The target was small ribosomal subunit protein uS8 from the Patescibacteria group.

Target sequence: MYTIGDFLIQLKNSSKASKKAIEYPYSNAVFSIAKILEKEGFINKVSVSQEKNPPSPRHGGATARFAKASSRRARQGKKLLKIELKYNKNLPSISDIKLISKPSIHYYVSKNRMARSIQKNAVGIVSTNKGIMTIRDAQKQGIGGELICQIY

Starting binder sequence: SRIMRELRRLERRLRRARSVAEARRIRSRAFDVMDEVESDEEERRAQRQASQARDAFYQFMLANGEDDPDAQ

Co-folded model of the target and the binder:
């Protein structure tokens, strides 16, 4: 599953449906994108919480059959992102999200082409060696990366 | 070109990677190689090879149970 793409689609759809907030499983990449959206003014707030109720003993819990499915990457407690959506006079602050990179198509943008790779007035988000950041931040650092999306 | 040769070499190394850590190092090197591109024409020619290397990385990470291959 392409987690970043799935998150962005859910965010776009939930915004169009006038939802107050969404929840999404934590990942470093999704959290980084959500923090950028918060800073850029596309959402009100992102926060991290943990699902309560880690009832199992460490080894022999009643969830042994479920543990079979989850033991490959089992984690103590699940983290969730809560994302509070932003509206201005009942219109979503997010006008649109255009996904650029997909599982089978990865679009690299060199440091020299960063500004030219997105529409005017859009915020571009790139994945770089130094993390996920905006095109503006990548230009300041003089680095290129993979263009994930543009938001406007 | 040198960029194209290096990207093909990195893709071949990625197909033989034996750990997530190795795959991430190869990905990081591929980004560094793309940052050495100096012209629009060279970037265009390298784009397909860079995308192929990135797809190989993505497939490796999925095969190794990573849900978020773009995470650091």
């Amino acid at each position: 599953m392409y987690t970043i793409g799935d998150f962005l689609i859910q965010l776009k759809n939930s915004s169009k449906a006038s939802k107050k907030a969404i929840e999404y499983p934590y990942s470093n990449a999704v959290f980084s994108i959500a923090k950028i959206l918060e800073k850029e003014g596309f959402i009100n707030k992102v926060s991290v919480s943990q699902e309560k109720n880690p009832p199992s003993p460490r080894h022999g819990g009643a969830t042994a059959r479920f543990a079979k499915a989850s033991s490959r990457r089992a984690r103590q407690g699940k983290k969730l992102l809560k994302i509070e959506l932003k509206y201005n006079k009942n219109l979503p602050s997010i006008s649109d999200i255009k996904l650029i990179s997909k599982p089978s198509i990865h679009y690299y943008v060199s440091k020299n082409r960063m500004a030219r790779s997105i529409q005017k007035n859009a915020v571009g988000i790139v994945s770089t060696n130094k993390g996920i950041m905006t095109i503006r931040d990548a230009q300041k650092q003089g680095i290129g990366g993979e263009l994930i999306c543009q938001i406007y | 070109s040198r960029i194209m040769r290096e990207l093909r070499r990195l893709e071949r190394r990625l197909r033989r990677a034996r750990s997530v850590a190795e795959a991430r190092r190869i990905r990081s090197r591929a980004f560094d190689v793309m940052d050495e591109v100096e012209s629009d024409e060279e970037e265009r020619r390298a784009q397909r090879q860079a995308s192929q290397a990135r797809d190989a990385f993505y497939q490796f990470m999925l095969a190794n149970g990573e849900d978020d291959p773009d995470a650091q």

All structures and binding outcomes described here were predicted by computation, not measured.

The first step put glycine in place of Leu62, a residue in the binder's third helix that only grazed the target's Met1. The variant was a poorer predicted binder than the starting design, which remained the running best. It could not be placed on the target with confidence. So faint a contact hardly explained this, but glycine tends to destabilize helices and may have loosened this one.

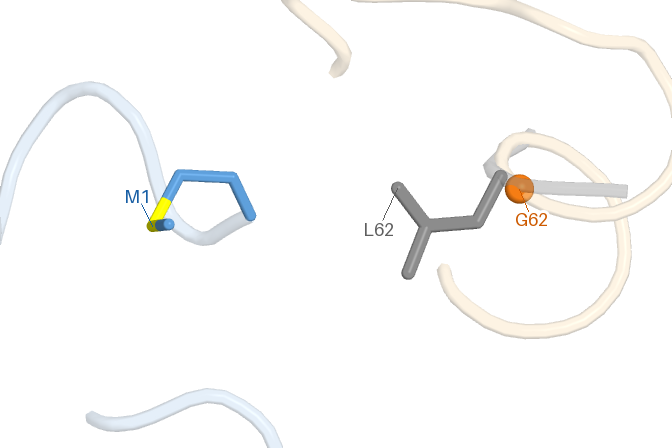
Glycine (orange) in place of Leu62 (gray), with the variant laid onto the earlier design's pose and the target's Met1 in blue. Dashes in these pictures mark polar contacts in a single prediction; some don't hold up in repeat predictions, and the text doesn't count them.

Next came aspartate in place of Glu43, also in the third helix. The glutamate hydrogen-bonded to the target's Ser110 and formed a salt bridge with Arg113, resting against both. Predicted binding was about the same, and glutamate stayed. The shorter aspartate kept only the packing against Arg113, but new hydrogen bonds from the binder's Asp35, Val37 and Glu38 may have compensated.

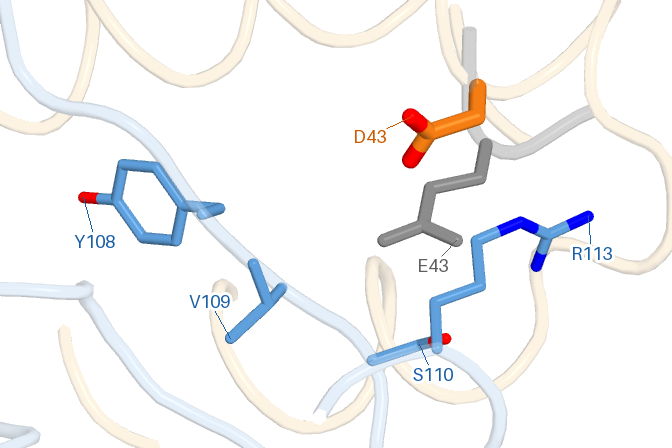
Aspartate in place of Glu43, with the target's Tyr108, Val109, Ser110 and Arg113.

Valine was then tried in place of Gln47, which reached from the third helix to lie against the target's Tyr107 and Tyr108 and hydrogen-bond to the Tyr108 backbone. This gave a poorer predicted binder and was set aside. No reliable bound arrangement emerged. Valine's side chain cannot form hydrogen bonds and branches close to the backbone, which suits helices poorly, and either feature could have been responsible.

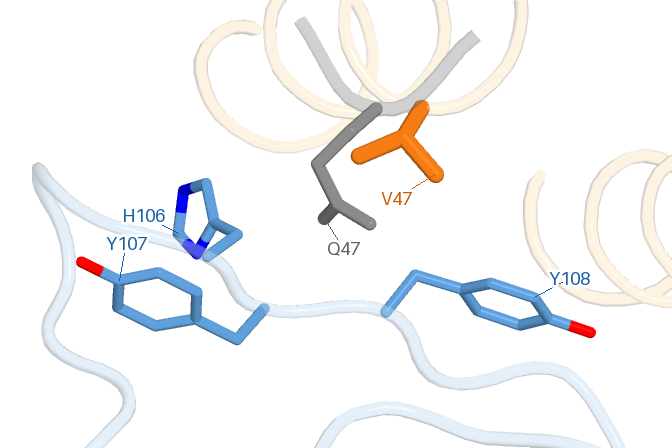
Valine in place of Gln47, with the target's His106, Tyr107 and Tyr108.

Further along that helix, leucine went in place of Arg54, which lay against the target's His106 and formed a salt bridge with Glu146. The result was a far better predicted binder and became the running best. Leucine kept the His106 contact without the salt bridge, while new hydrogen bonds joined the binder's Phe31 backbone to the target's Tyr108 and the binder's Asp70 to Ser127. A compact nonpolar side chain probably suited this spot better than a long charged one, which is costly to immobilize and strip of water.

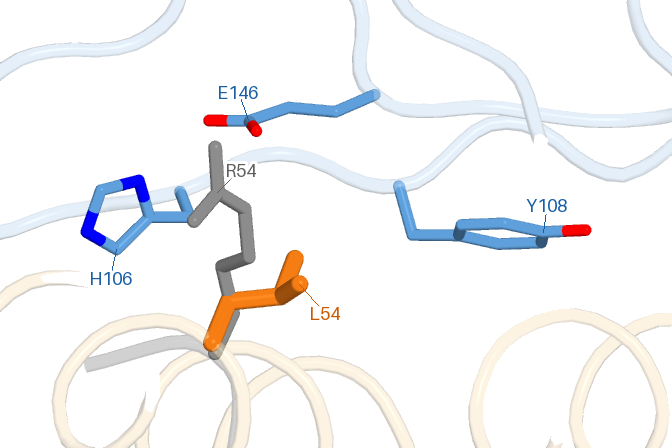
Leucine in place of Arg54, with the target's His106, Tyr108 and Glu146.

With Leu54 carried forward, the next replacement was arginine in place of Tyr58, one helical turn away. The tyrosine leaned on the target's His106 and hydrogen-bonded to Glu146. A poorer predicted binder resulted, so tyrosine stayed. Arginine still touched His106 but made no bond to Glu146 despite its opposite charge, and the binder's Asp32 and Asp70 lost hydrogen bonds as others formed elsewhere. The rigid ring may have been better at holding a polar group in position.

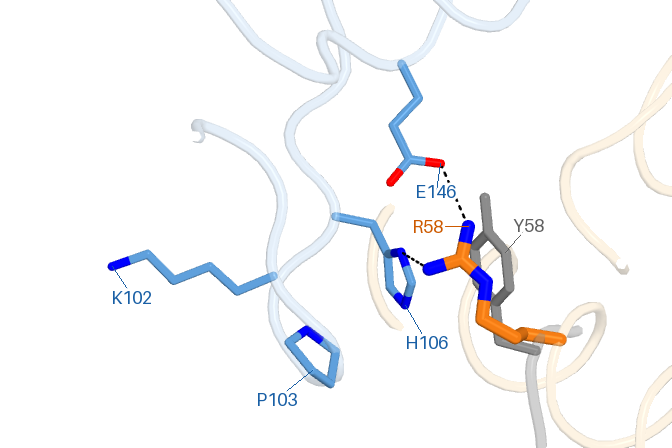
Arginine in place of Tyr58, with the target's Lys102, Pro103, His106 and Glu146.

In the binder's second helix, valine was put in place of Arg27, which in the running best only brushed the target's Ser127, Thr128 and Asn129. This variant was a far poorer predicted binder and was dropped. Its position on the target was uncertain. The arginine's light contacts did not explain so large a loss, though valine's low preference for helices may have contributed.

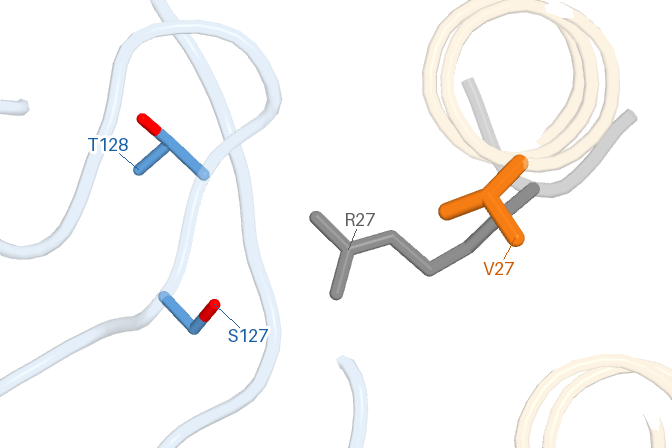
Valine in place of Arg27, with the target's Ser127 and Thr128.

The following step put arginine in place of Gln59, a third-helix residue with no lasting hold on the target. It made neither a better nor a poorer predicted binder and was not kept. Although a few contacts shifted elsewhere, arginine found no steady partner either, suggesting that this position lay outside the binding surface.

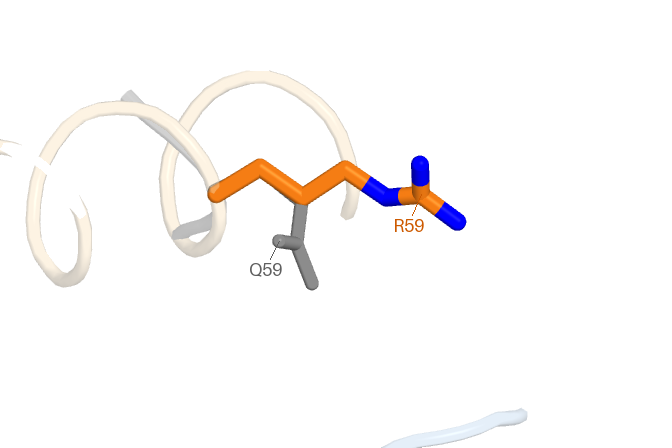
Arginine in place of Gln59, with no target residue near enough to be drawn.

Threonine in place of Ser51 altered a third-helix residue that sat against the target's His106 and hydrogen-bonded to its backbone. The design was a poorer predicted binder, and serine was retained. Threonine preserved both contacts and also touched the target's Ile105, but the bond between the binder's Phe31 backbone and Tyr108 disappeared. The added methyl group may have nudged the helices out of a close fit.

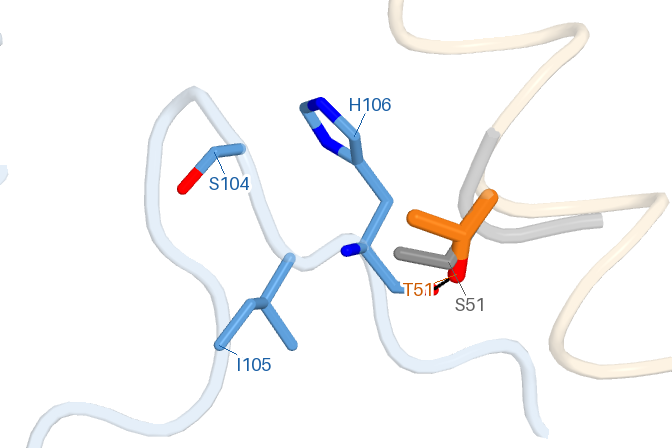
Threonine in place of Ser51, with the target's Ser104, Ile105 and His106.

Asparagine was next put in place of Gln47, which still lay against the target's Tyr107 and Tyr108 and bonded to the latter's backbone. Predicted binding hardly changed, and the running best kept glutamine. Asparagine reproduced all of these contacts. Taken with the valine result, this suggested that the amide group mattered more than the exact length of the side chain.

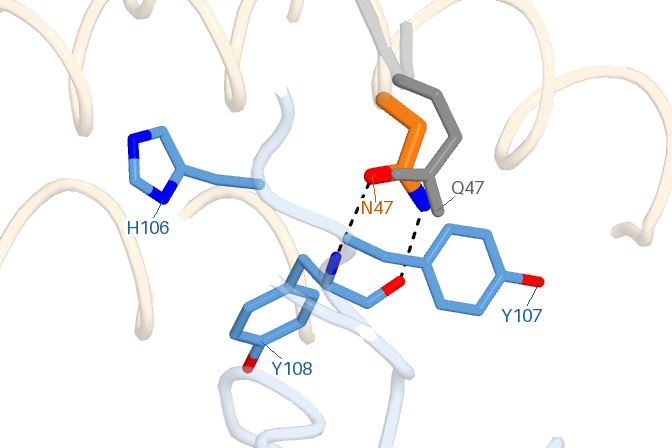
Asparagine in place of Gln47, with the target's His106, Tyr107 and Tyr108.

In the second helix, methionine went in place of Phe31. The ring nestled against the target's Tyr108, Thr128 and Asn129, while the residue's backbone hydrogen-bonded to Tyr108. This produced a better predicted binder, and Met31 joined Leu54 in the running best. Methionine kept the same partners. Elsewhere, the binder's Arg27 gained a hydrogen bond to Ser127, and its Asp35 and Asp68 settled against the target's Tyr108 and Ala29, respectively. A slimmer, more pliable nonpolar side chain probably let the surrounding surfaces fit more closely.

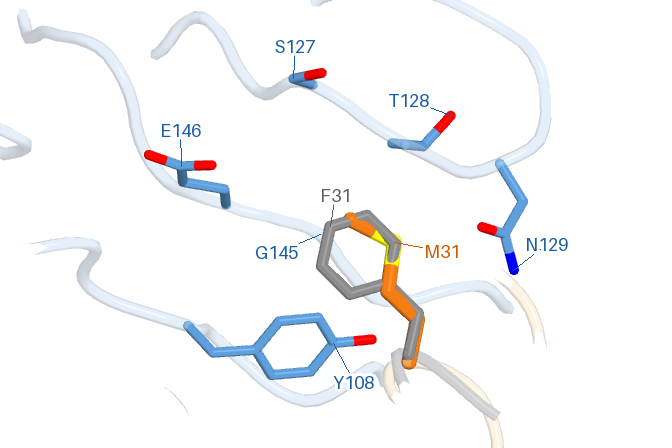
Methionine in place of Phe31, with target residues including Tyr108, Ser127, Thr128 and Asn129.

Phenylalanine was then tried in place of Leu54, which by now touched both His106 and Glu146 of the target. The variant was a better predicted binder and took over as the running best. Phenylalanine kept those contacts and also reached the target's Tyr108, although the binder's Ser28 lost its backbone hydrogen bond to Asn129. The broad ring likely filled the space between the target's two aromatic side chains more fully.

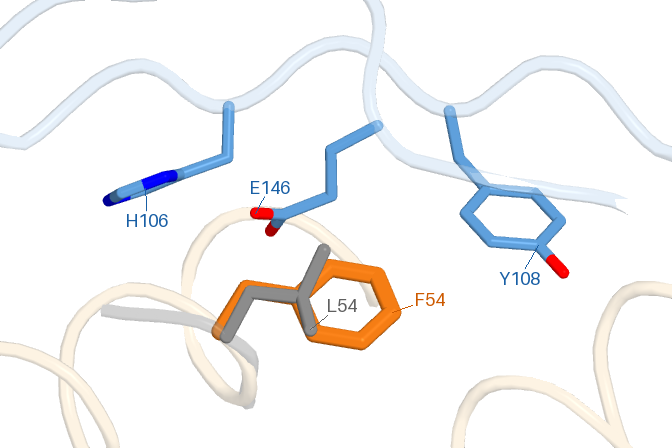
Phenylalanine in place of Leu54, with the target's His106, Tyr108 and Glu146.

On the design carrying Met31 and Phe54, glutamate went in place of Asp68 in the binder's tail loop. The aspartate rested on the target's Ser27 and Ala29 and hydrogen-bonded to the backbone of Asn28 and Ala29. The two designs were comparable predicted binders, so aspartate stayed. Glutamate only skimmed Ala29, and the binder's Ala71 lost its contact with Asn28. These tail contacts apparently contributed little.

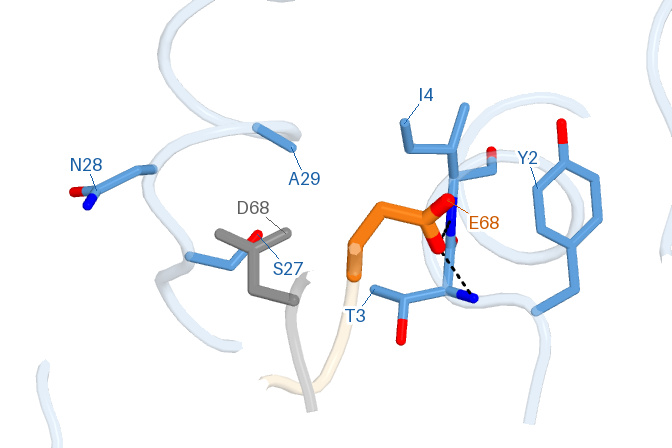
Glutamate in place of Asp68, with target residues including Ser27, Asn28 and Ala29.

The next step put lysine in place of Phe54, whose ring spanned the target's His106, Tyr108 and Glu146. It yielded a far poorer predicted binder, and phenylalanine remained. Lysine touched His106 and formed a salt bridge with Glu146 but lost Tyr108, and the binder's Met31 and Asp35 also lost contacts with that tyrosine. As with the original arginine, pairing charges seemed a poor substitute for nonpolar packing here.

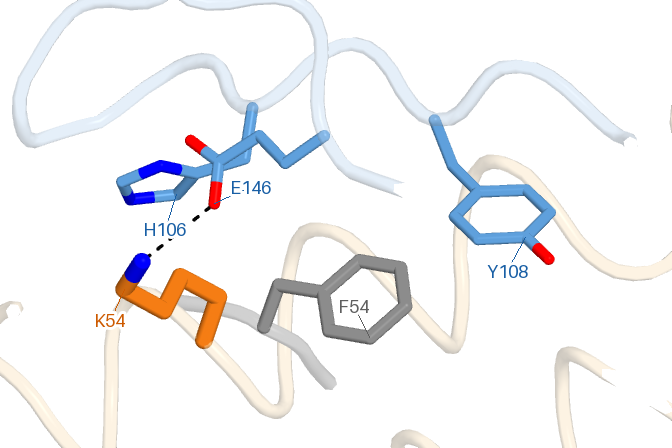
Lysine in place of Phe54, with the target's His106, Tyr108 and Glu146.

Glutamate in place of Arg27 reversed the charge of a residue that now hydrogen-bonded to the target's Ser127. The variant was a poorer predicted binder and was not carried forward. Glutamate made no stable contact, and the binder's Asp35 and Asp68 lost hydrogen bonds to the target's backbone. Since valine had also fared badly, arginine's reach and positive charge may both have been useful here.

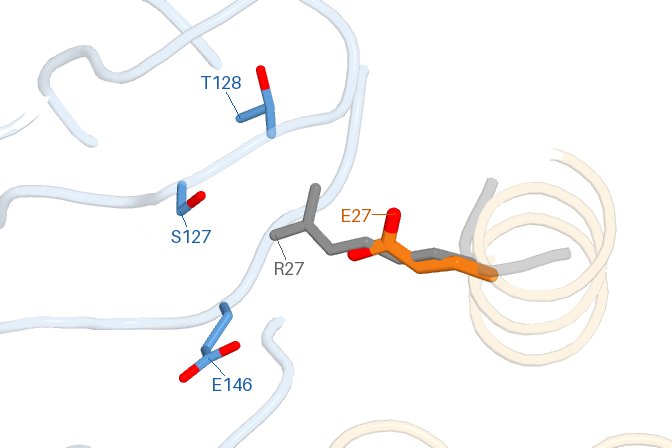
Glutamate in place of Arg27, with the target's Ser127, Thr128 and Glu146.

Back in the tail, glutamate was put in place of Asp67, which made only glancing contact with the target's Thr3. Predicted binding stayed about level, leaving the running best unchanged. Glutamate touched Thr3 just as lightly, so a longer side chain of the same charge probably had little to gain or disturb.

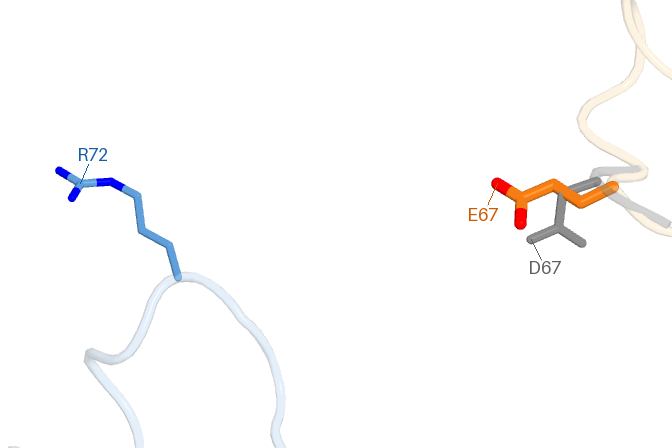
Glutamate in place of Asp67, with the target's Arg72.

Aspartate in place of Glu43 was tried again, now alongside Met31 and Phe54. The glutamate still held the target's Ser110 by hydrogen bonds and Arg113 by a salt bridge. Once more the variant was a similar predicted binder, and glutamate stayed. Aspartate lost Ser110 but this time kept the salt bridge, while the binder's Asp70 gained a bond to Ser127. Both attempts suggested that the Ser110 contacts could be traded for others.

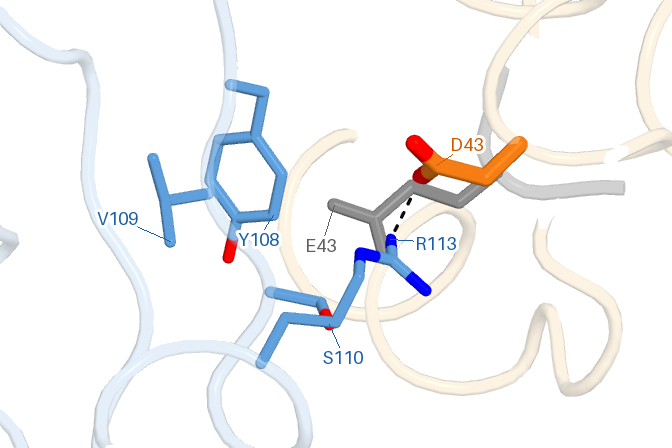
Aspartate in place of Glu43, with the target's Tyr108, Val109, Ser110 and Arg113.

Methionine then went in place of Phe54, the ring lying against the target's His106, Tyr108 and Glu146. A far poorer predicted binder came of it, and the replacement was discarded. Methionine held only His106, and the binder's Asp35 and Asp55 no longer pressed against Tyr108 and His106, respectively. Nonpolar character alone was apparently insufficient. Like arginine and lysine, methionine is long and flexible, whereas this site seemed to prefer bulk with a firmer shape.

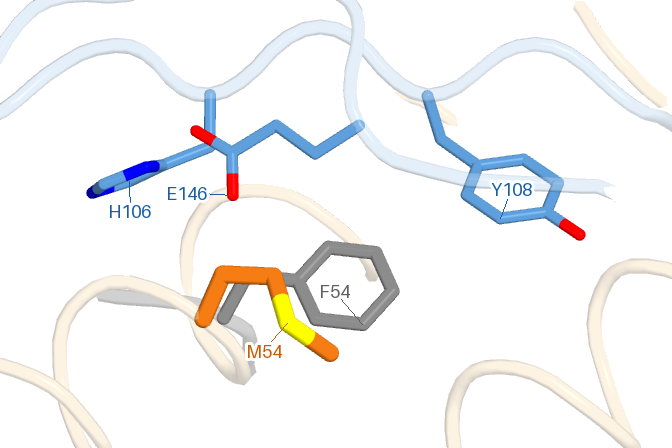
Methionine in place of Phe54, with the target's His106, Tyr108 and Glu146.

Glutamine was put in place of Met31, which fitted against the target's Tyr108, Thr128 and Asn129. This was a poorer predicted binder, so methionine was kept. Glutamine preserved the backbone hydrogen bond to Tyr108 and added a bond to the backbone of Asn129, but lost the packing against Thr128. The new bond probably did not repay the cost of drawing a polar amide out of water.

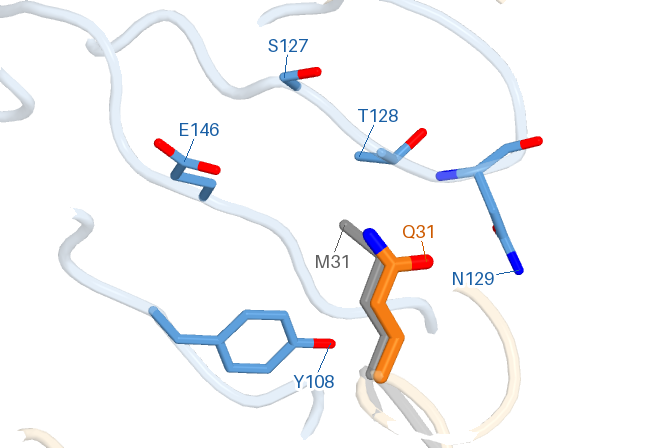
Glutamine in place of Met31, with target residues including Tyr108, Thr128 and Asn129.

Glutamate in place of Asp35 lengthened a second-helix side chain that touched the target's Tyr108 and Lys111 and hydrogen-bonded to Tyr108 and the backbones of Lys111 and Gly144. The variant was a poorer predicted binder, and the running best stood. Glutamate lost the Gly144 bond and lay against the target's Ser110, where the binder's Glu43 lost contacts. The extra length seemed to overshoot the site and intrude on a neighbor.

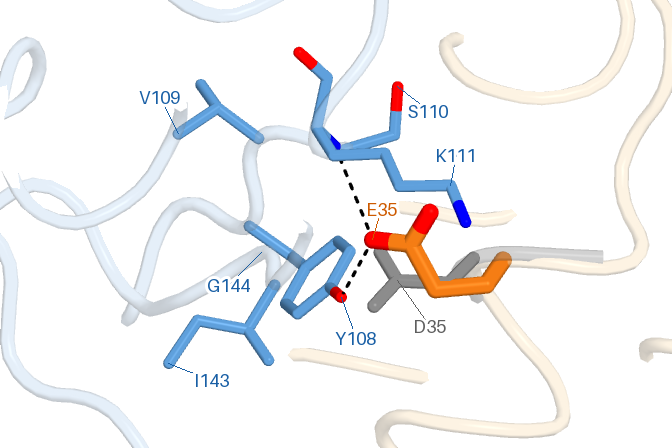
Glutamate in place of Asp35, with target residues including Tyr108, Ser110, Lys111 and Gly144.

The best design overall carried methionine in place of Phe31 and phenylalanine in place of Arg54. It was a far better predicted binder than the starting design, and its interface was modelled with confidence.

Final binder sequence: SRIMRELRRLERRLRRARSVAEARRIRSRAMDVMDEVESDEEERRAQRQASQAFDAFYQFMLANGEDDPDAQ

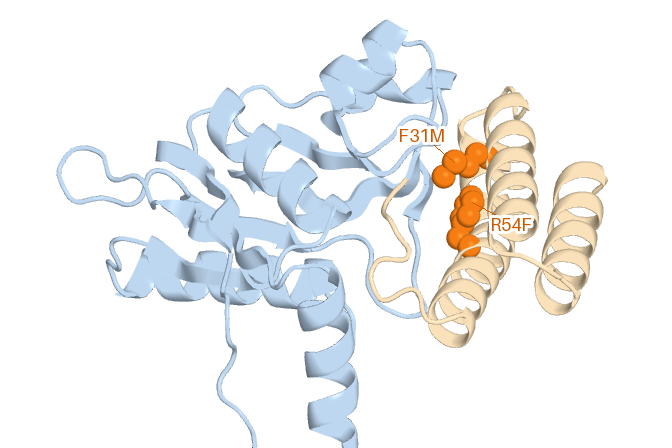
The whole final complex, with the target pale blue, the binder pale orange and the changed side chains, Met31 and Phe54, as orange spheres.

Against this target, the predictions favored nonpolar packing around its His106 and Tyr108, supplied by the binder's second and third helices. Binder position 54 did best with an aromatic ring, and leucine also improved on arginine. Long, flexible side chains fared badly there, even when they formed a salt bridge with the target's Glu146. Binder position 31, against Tyr108, Thr128 and Asn129, instead preferred pliable methionine to either phenylalanine or polar glutamine.

Around this core, the predictions favored polar binder residues of the appropriate size: arginine at 27 for the target's Ser127, a short aspartate at 35 for Tyr108, Lys111 and Gly144, an amide at 47 for the Tyr108 backbone, and a small serine at 51 and tyrosine at 58 for His106. Either acidic residue served at binder positions 43, 67 and 68, and position 59 tolerated arginine. The replacements to avoid were those that enlarged Asp35 or Ser51, removed Arg27, put arginine in place of Tyr58, or brought valine or glycine into the helical positions where they were tried.